# Side-chain replacements in a helical minibinder against flavodoxin

The starting design is a 67-residue minibinder that lays two helices and an N-terminal loop against flavodoxin from Thermoplasmata. The structures are computed, and each statement about binding is a prediction drawn from a modelled interface, with nothing measured.

Target sequence: MKKVLVVYESIHNGNTERIANLIGECLGGDVFRVGEIDKSIIQDYDVIGFGSGIYFGKHHRSLFELIDEMDRLEKKSFIFSTRTLTPQSLSHRKLKEKLMEKGAKILGEFSCKGESRMGIFKLFGGICKGRPNSDDMRRARDFAENLKKKL

Starting binder: GVPENRPPDGETRADVEEDQRDRREMLRKVIRQYRESSPEERELRRELRRLIRFIRRLLREIHDYLQ

Structure prediction before any mutation:
């Protein structure tokens, strides 16, 4: 039985947290905010998921800081995000490169739009309003179900 | 309508093109806000300019990617 850990950061309105919880439930994994875990606990897991909102083209820096504390991460991994303006391919590039440098095997990636009212976006009443919606959540569940086949 | 369903773990060309249209619309709104702002609102104008530059960069890089 593969042990799954889902690590996330969610700092605005819980959009990424909702995605992390859904994926964790589908995979029977443990779900923690990045600030709640010790790097030593990661050794107990076979598969590690990493997710956050996207801020100026990349994941939240807390994920990079956690990964940088490890010499090697030779584990199966997956990446997820909620985003506004930046497309998935650009949003995930830096985190994917970092994980691969540590020896991770990337099993898959998921991203959807998530509503943001942070900073300047307040002036426009938010961006990506209503997202993640029910279709986004269904796609996240489908992603997790497909991951089961790769564990 | 929407050209395609969104796949579970990837972006289609149609998704990227739809998002490019949304980026252009947001850019127009940000530029309009900048033009309507007072020159004395220095912090707001600085943030608006930063966002304009960011969206323009995305539009350019994604356009080049799409070929």

The binder's Glu11, Asp19 and Asp22 form salt bridges with a basic patch on the target's strands, made of Arg83 and Lys113. Nearby, a target loop presents Leu85 to the binder's Arg23, Ile55 and Leu58, and Pro87 to its Ile62. Along the first helix, Met26, Lys29, Val30 and Gln33 gather around the target's Phe124. On the second, Leu48 meets the target's Ile120 and Phe54 meets its Phe56.

Each step makes one replacement in the template, meaning the best binder so far, and is judged against it.

## Q33A

In the Q33A variant, predicted recognition of the target is intact. Gln33, on the first helix, rests against the target's Phe124, and alanine still reaches that ring, so the amide appears dispensable. The binder's Phe54 also picks up a contact with the target's Leu85, without evident benefit. The template keeps glutamine.

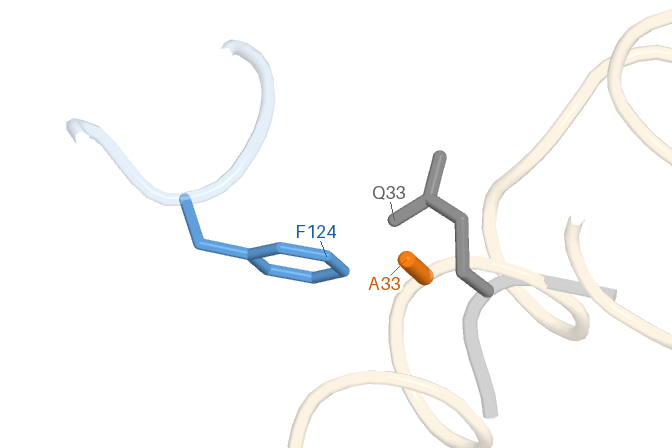
Q33A beside the target's Phe124, with the old side chain in gray, the new one in orange and the target in blue. Only one of the repeated predictions is pictured each time, with dashes for its possible hydrogen bonds; the text goes by what most predictions agree on, which may be fewer bonds.

## M26R

With M26R, predicted binding goes down sharply. Met26 lies on the first helix against the target's Phe124 and Ile127, whereas the arginine variant cannot be placed reliably. A flexible, nonpolar side chain suits those neighbours, and burying a charge among them is probably costly. Methionine stays.

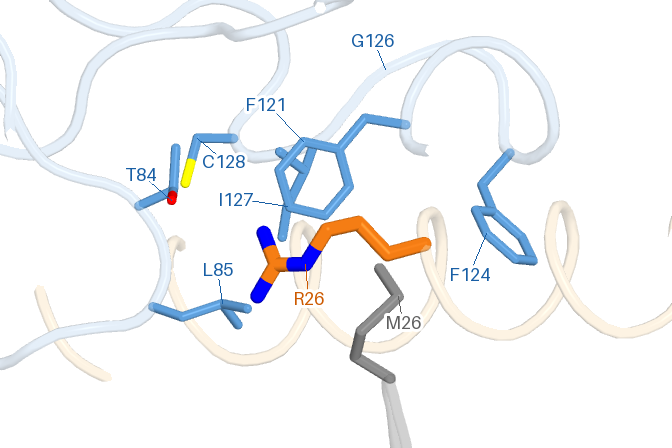
M26R laid onto the earlier design's pose, among target residues including Leu85, Phe121, Phe124 and Ile127.

## E11W

Modelled engagement of the target by the E11W variant wanes drastically. Glu11 reaches from the N-terminal loop to pair with the target's Arg83, and with tryptophan there is no trustworthy model of the complex. The lost charge, the bulk of the indole or both could be responsible. The replacement is dropped.

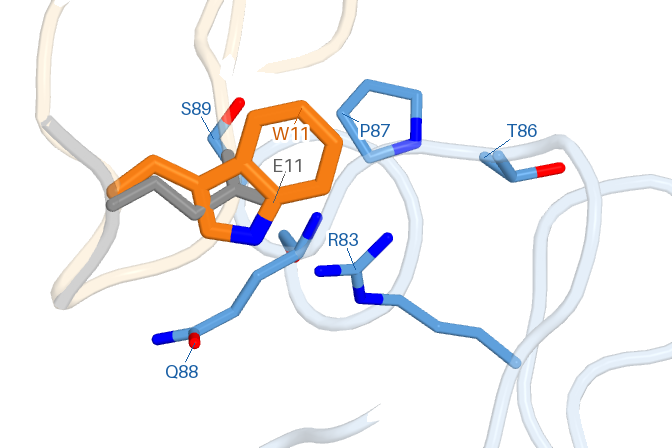
E11W superimposed on the earlier design's pose, near the target's Arg83, Pro87, Gln88 and Ser89.

## I55D

In the I55D variant, predicted recognition is poorer. Ile55, on the second helix, presses against the target's Leu85, while aspartate finds no lasting partner. The binder's Glu11 trades its salt bridge for a hydrogen bond to the backbone of target Ser89, Arg23 loses its hydrogen bond to the Leu85 backbone, and Met26 gains contacts with target Leu85 and Phe121. The likely cost is exchanging a hydrophobic contact for a carboxylate that prefers water. Isoleucine is retained.

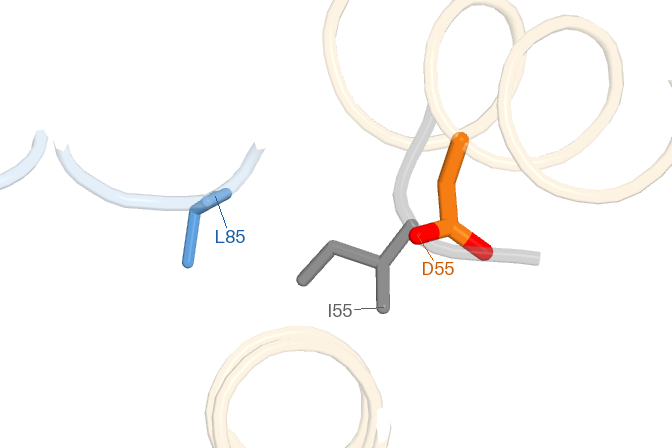
I55D beside the target's Leu85.

## D19W

With D19W, computed binding goes down steeply. From the first helix, Asp19 bridges both Arg83 and Lys113 of the target. Tryptophan can make neither salt bridge and needs much more room, and the variant settles into no convincing arrangement. The template is unchanged.

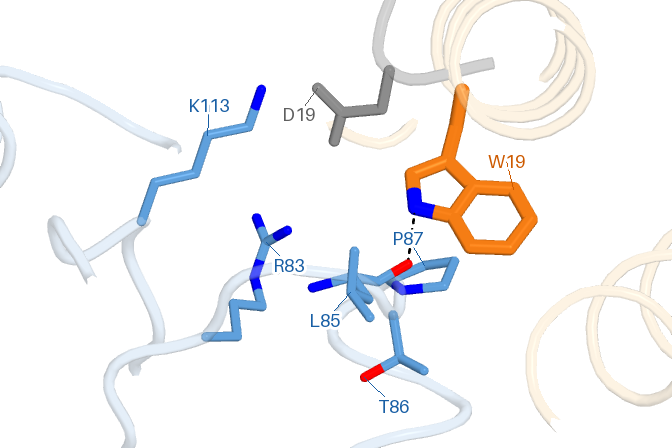
D19W with the target's Arg83, Leu85, Thr86, Pro87 and Lys113.

## D19H

Predicted engagement by the D19H variant also wanes severely, again without a reliable placement. Histidine is smaller than tryptophan and can form hydrogen bonds, but it offers the target's Arg83 and Lys113 no negative charge. Together, the two replacements suggest that this site needs a compact carboxylate, and Asp19 stays.

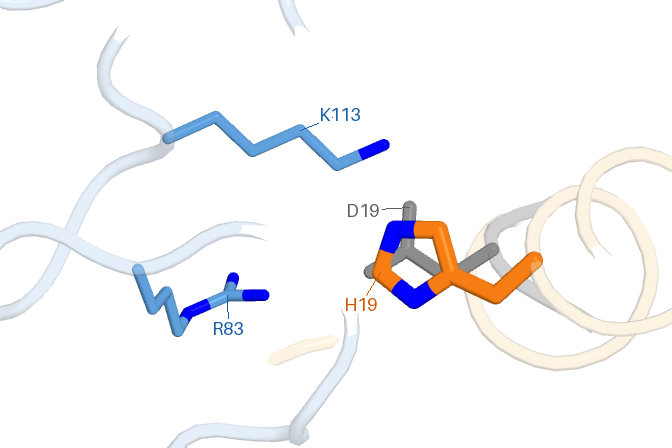
D19H laid onto the earlier design's pose, beside the target's Arg83 and Lys113.

## G10T

In the G10T variant, modelled recognition is preserved. Neither glycine nor threonine at this loop position holds a contact with the target. The binder's Phe54 gains a contact with the target's Leu85, but no advantage follows, and glycine remains.

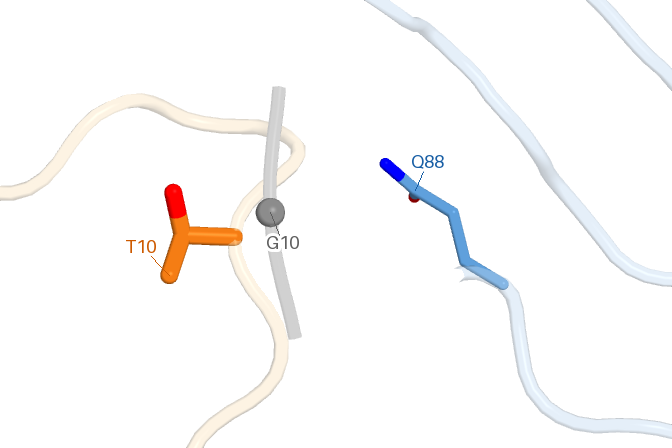
G10T near the target's Gln88.

## R23I

With R23I, predicted binding goes up. Arg23, on the first helix, lies against the target's Leu85 and hydrogen-bonds to its backbone, but also brings a positive charge close to the target's Arg83. Isoleucine keeps the packing and gives up both the hydrogen bond and the charge, so relief of repulsion is a plausible explanation.

The surroundings adjust as well. The binder's Asp19 now touches target Pro87, and Glu11 leaves Arg83 to hydrogen-bond with the backbone and side chain of target Ser89. This variant becomes the template.

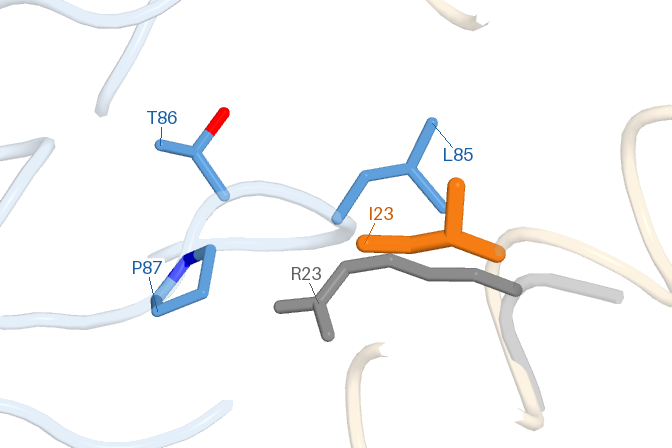
R23I beside the target's Leu85, Thr86 and Pro87.

## I23W

Computed engagement by the I23W variant falls far below that of the new template. Isoleucine fits against the target's Leu85, whereas tryptophan leaves the binder without a dependable position. The space beside this target loop is probably too tight for an indole, and the template keeps Ile23.

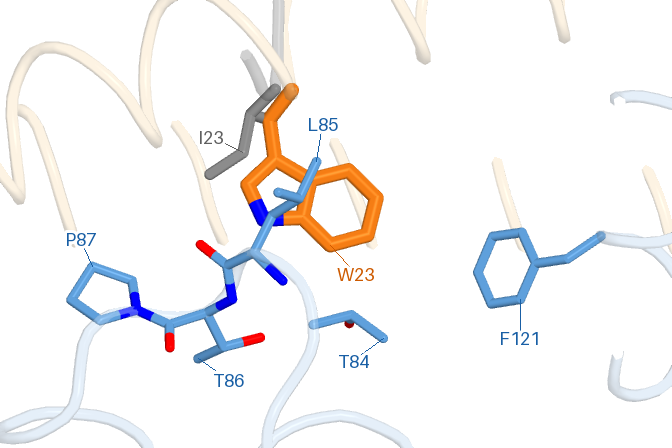
I23W with the target's Thr84, Leu85, Thr86, Pro87 and Phe121.

## R57E

In the R57E variant, recognition is predicted to hold. This reverses a charge on the second helix, but neither arginine nor glutamate engages the target consistently, which may be why the sign matters so little. It is not carried forward.

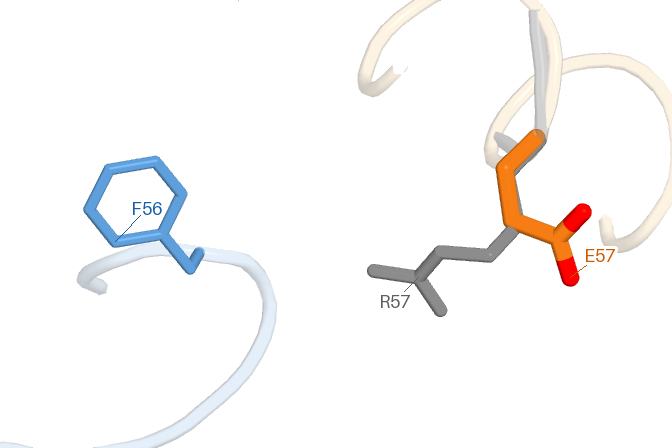
R57E near the target's Phe56.

## I23Y

With I23Y, expected binding goes down a long way. The template's Ile23 sits against the target's Leu85, but tyrosine yields no credible complex to compare with it. Since tryptophan behaves similarly, the simplest reading is that a large, rigid ring does not fit here. Isoleucine stays.

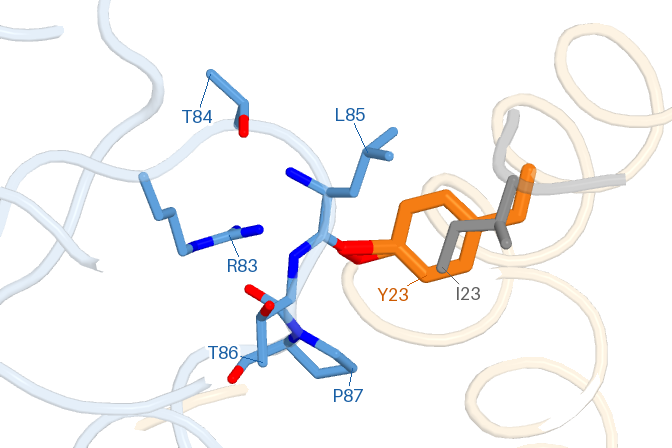
I23Y alongside the target's stretch from Arg83 to Pro87.

## E41Q

Predicted engagement by the E41Q variant persists essentially unchanged. Position 41 lies in the loop between the binder's helices, and neither the acid nor the amide has a stable partner on the target. The template keeps glutamate.

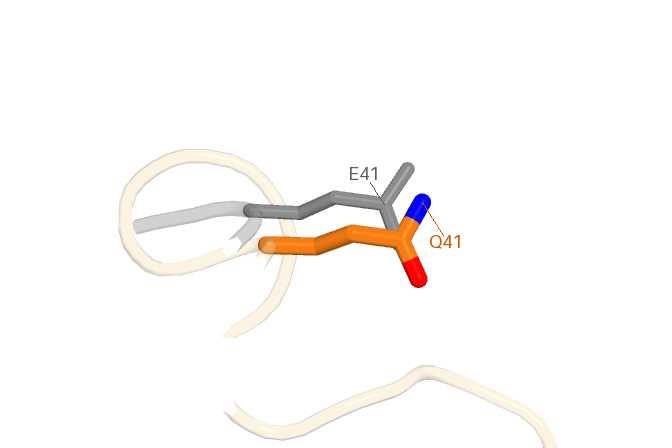
E41Q, with no target residue close enough to be drawn.

## Q67N

In the Q67N variant, computed recognition is intact. Shortening the binder's C-terminal side chain by one methylene preserves its amide, and it has no regular contact with the target before or after. Glutamine remains.

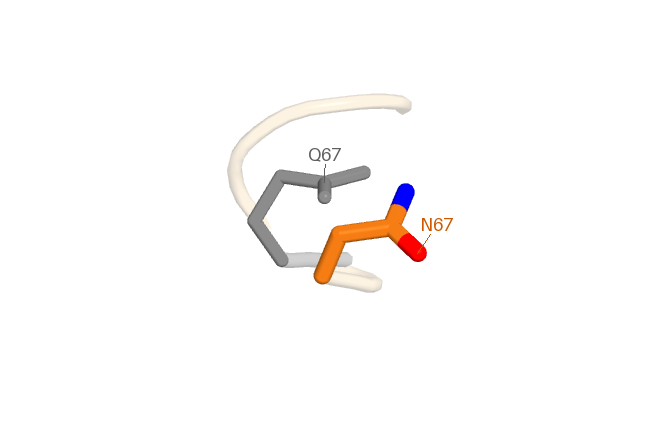
Q67N, with no target residue near enough to appear.

## N5S

With N5S, predicted binding stays put. One small polar residue replaces another in the N-terminal loop, and neither holds on to the target. The replacement is not adopted.

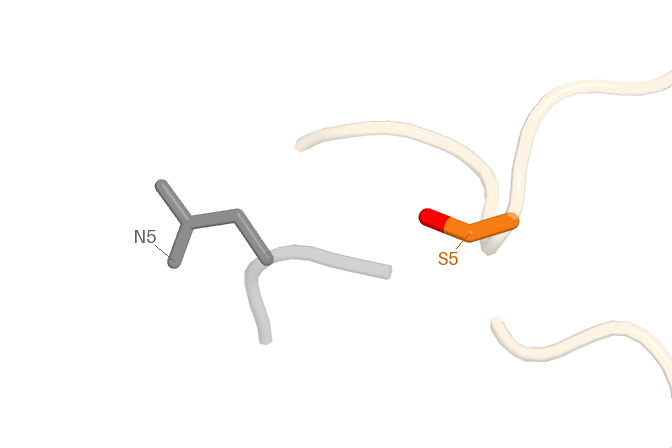
N5S with the old binder laid onto the new pose and no target residue within drawing range.

## L48A

Modelled engagement by the L48A variant intensifies. Leu48, on the second helix, leans on the target's Ile120, which alanine only grazes. In its place, the binder's Leu44 meets Ile120 and its Glu47 hydrogen-bonds to that residue's backbone. The binder's Met26 gains a contact with target Phe121, while its Leu51 lets go of Ile120.

Trimming a hydrophobic contact often costs something, but here the smaller side chain seems to let its neighbours settle more favorably against the target helix. Ala48 joins Ile23 in the template.

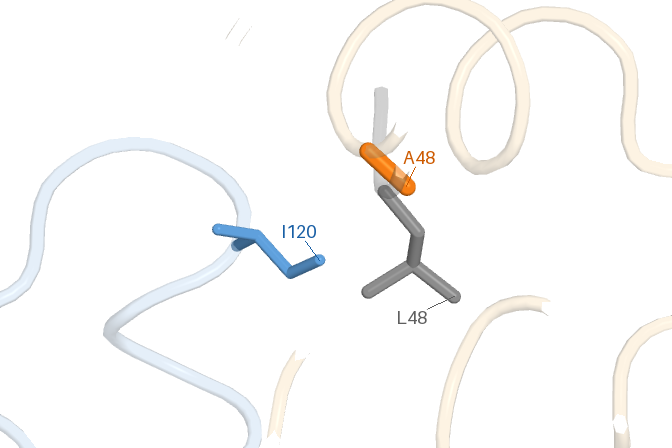
L48A beside the target's Ile120.

## F54N

In the F54N variant, predicted recognition is poorer. Phe54, on the second helix, covers Phe56 and Gly57 in a target loop. Asparagine maintains neither contact, and the binder's Arg50 also comes away from Phe56. A short amide presumably cannot stand in for the broad nonpolar face of the ring, so phenylalanine stays.

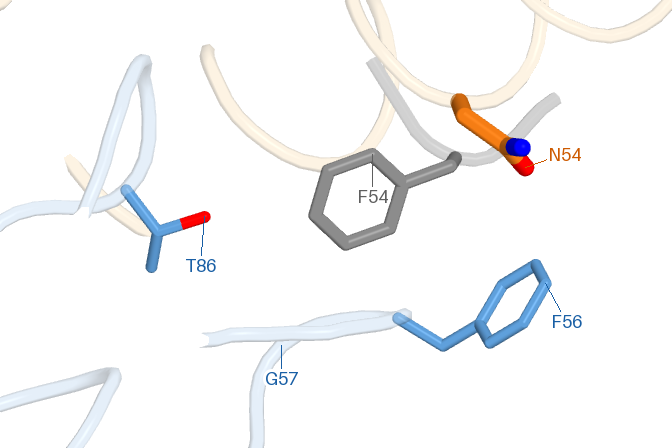
F54N with the target's Phe56, Gly57 and Thr86.

## I23S

With I23S, computed binding goes up. Where isoleucine rests against the target's Leu85, serine hydrogen-bonds to its backbone. The original arginine also bonds to that backbone, but serine does so without putting a positive charge near the target's Arg83. A small, neutral, polar group thus seems to suit a site that accepts isoleucine and disfavors large rings. Ser23 enters the template alongside Ala48.

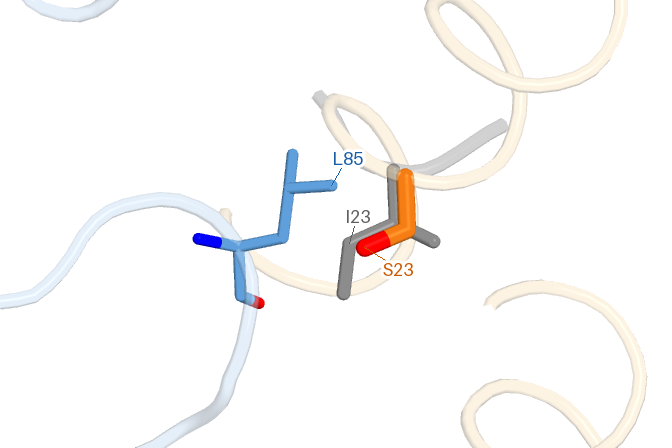
I23S beside the target's Leu85.

## V2D

Predicted engagement by the V2D variant remains much the same. The replacement adds a negative charge near the binder's N-terminus, where neither valine nor aspartate makes a persistent target contact. The template keeps valine.

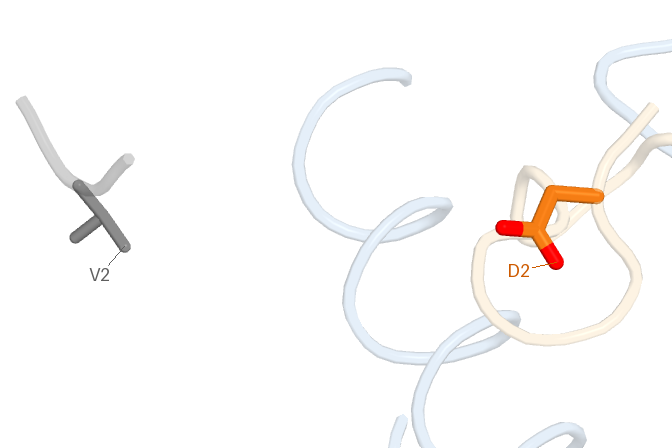
V2D with the old binder laid onto the new pose and no target residue close enough to show.

## R23S/L48A and what the target wants

The best design overall carries R23S/L48A relative to the start, and its predicted binding is far better, with a confidently modelled interface.

Final binder: GVPENRPPDGETRADVEEDQRDSREMLRKVIRQYRESSPEERELRREARRLIRFIRRLLREIHDYLQ

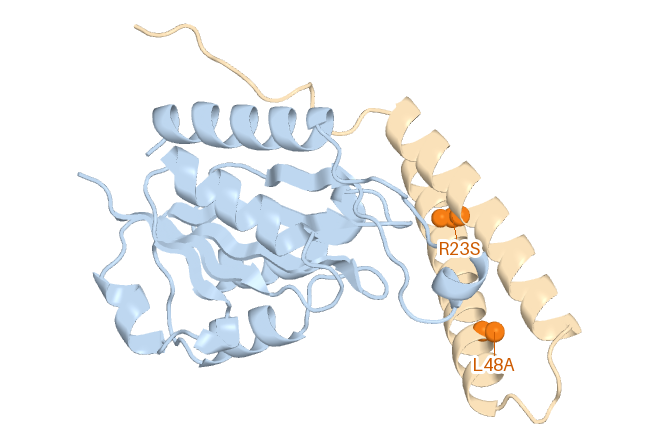
The whole final complex, with the target in pale blue, the binder in pale orange and the R23S/L48A side chains as orange spheres.

The predictions favor a binder that meets the target's Arg83 and Lys113 with acids. The binder's Asp19 pairs with both and tolerates neither histidine nor tryptophan, while its Asp22 adds a salt bridge to Lys113. At binder position 11, glutamate, which ends up hydrogen-bonded to the target's Gln88 and Ser89, is much preferred to tryptophan.

Around these polar contacts, the models favor nonpolar side chains at binder positions 26, 54 and 55. Met26 lies among the target's Leu85, Phe121, Phe124 and Ile127, Phe54 covers its Phe56 and Gly57, and Ile55 meets its Leu85. The charged or polar replacement tried at each weakens predicted binding. The binder's Leu58 and Ile62 extend the packing along the target's Leu85 loop, although no step tests them.

At binder positions 23 and 48, the predictions favor small residues: serine to bond with the backbone of target Leu85, and alanine, apparently to leave room around target Ile120. Replacements at positions without lasting target contacts make little difference. What the predictions warn against is removing the acid at 19, putting charged or polar groups into the hydrophobic contacts at 26, 54 and 55, and placing a positive charge or, above all, a large aromatic ring at 23.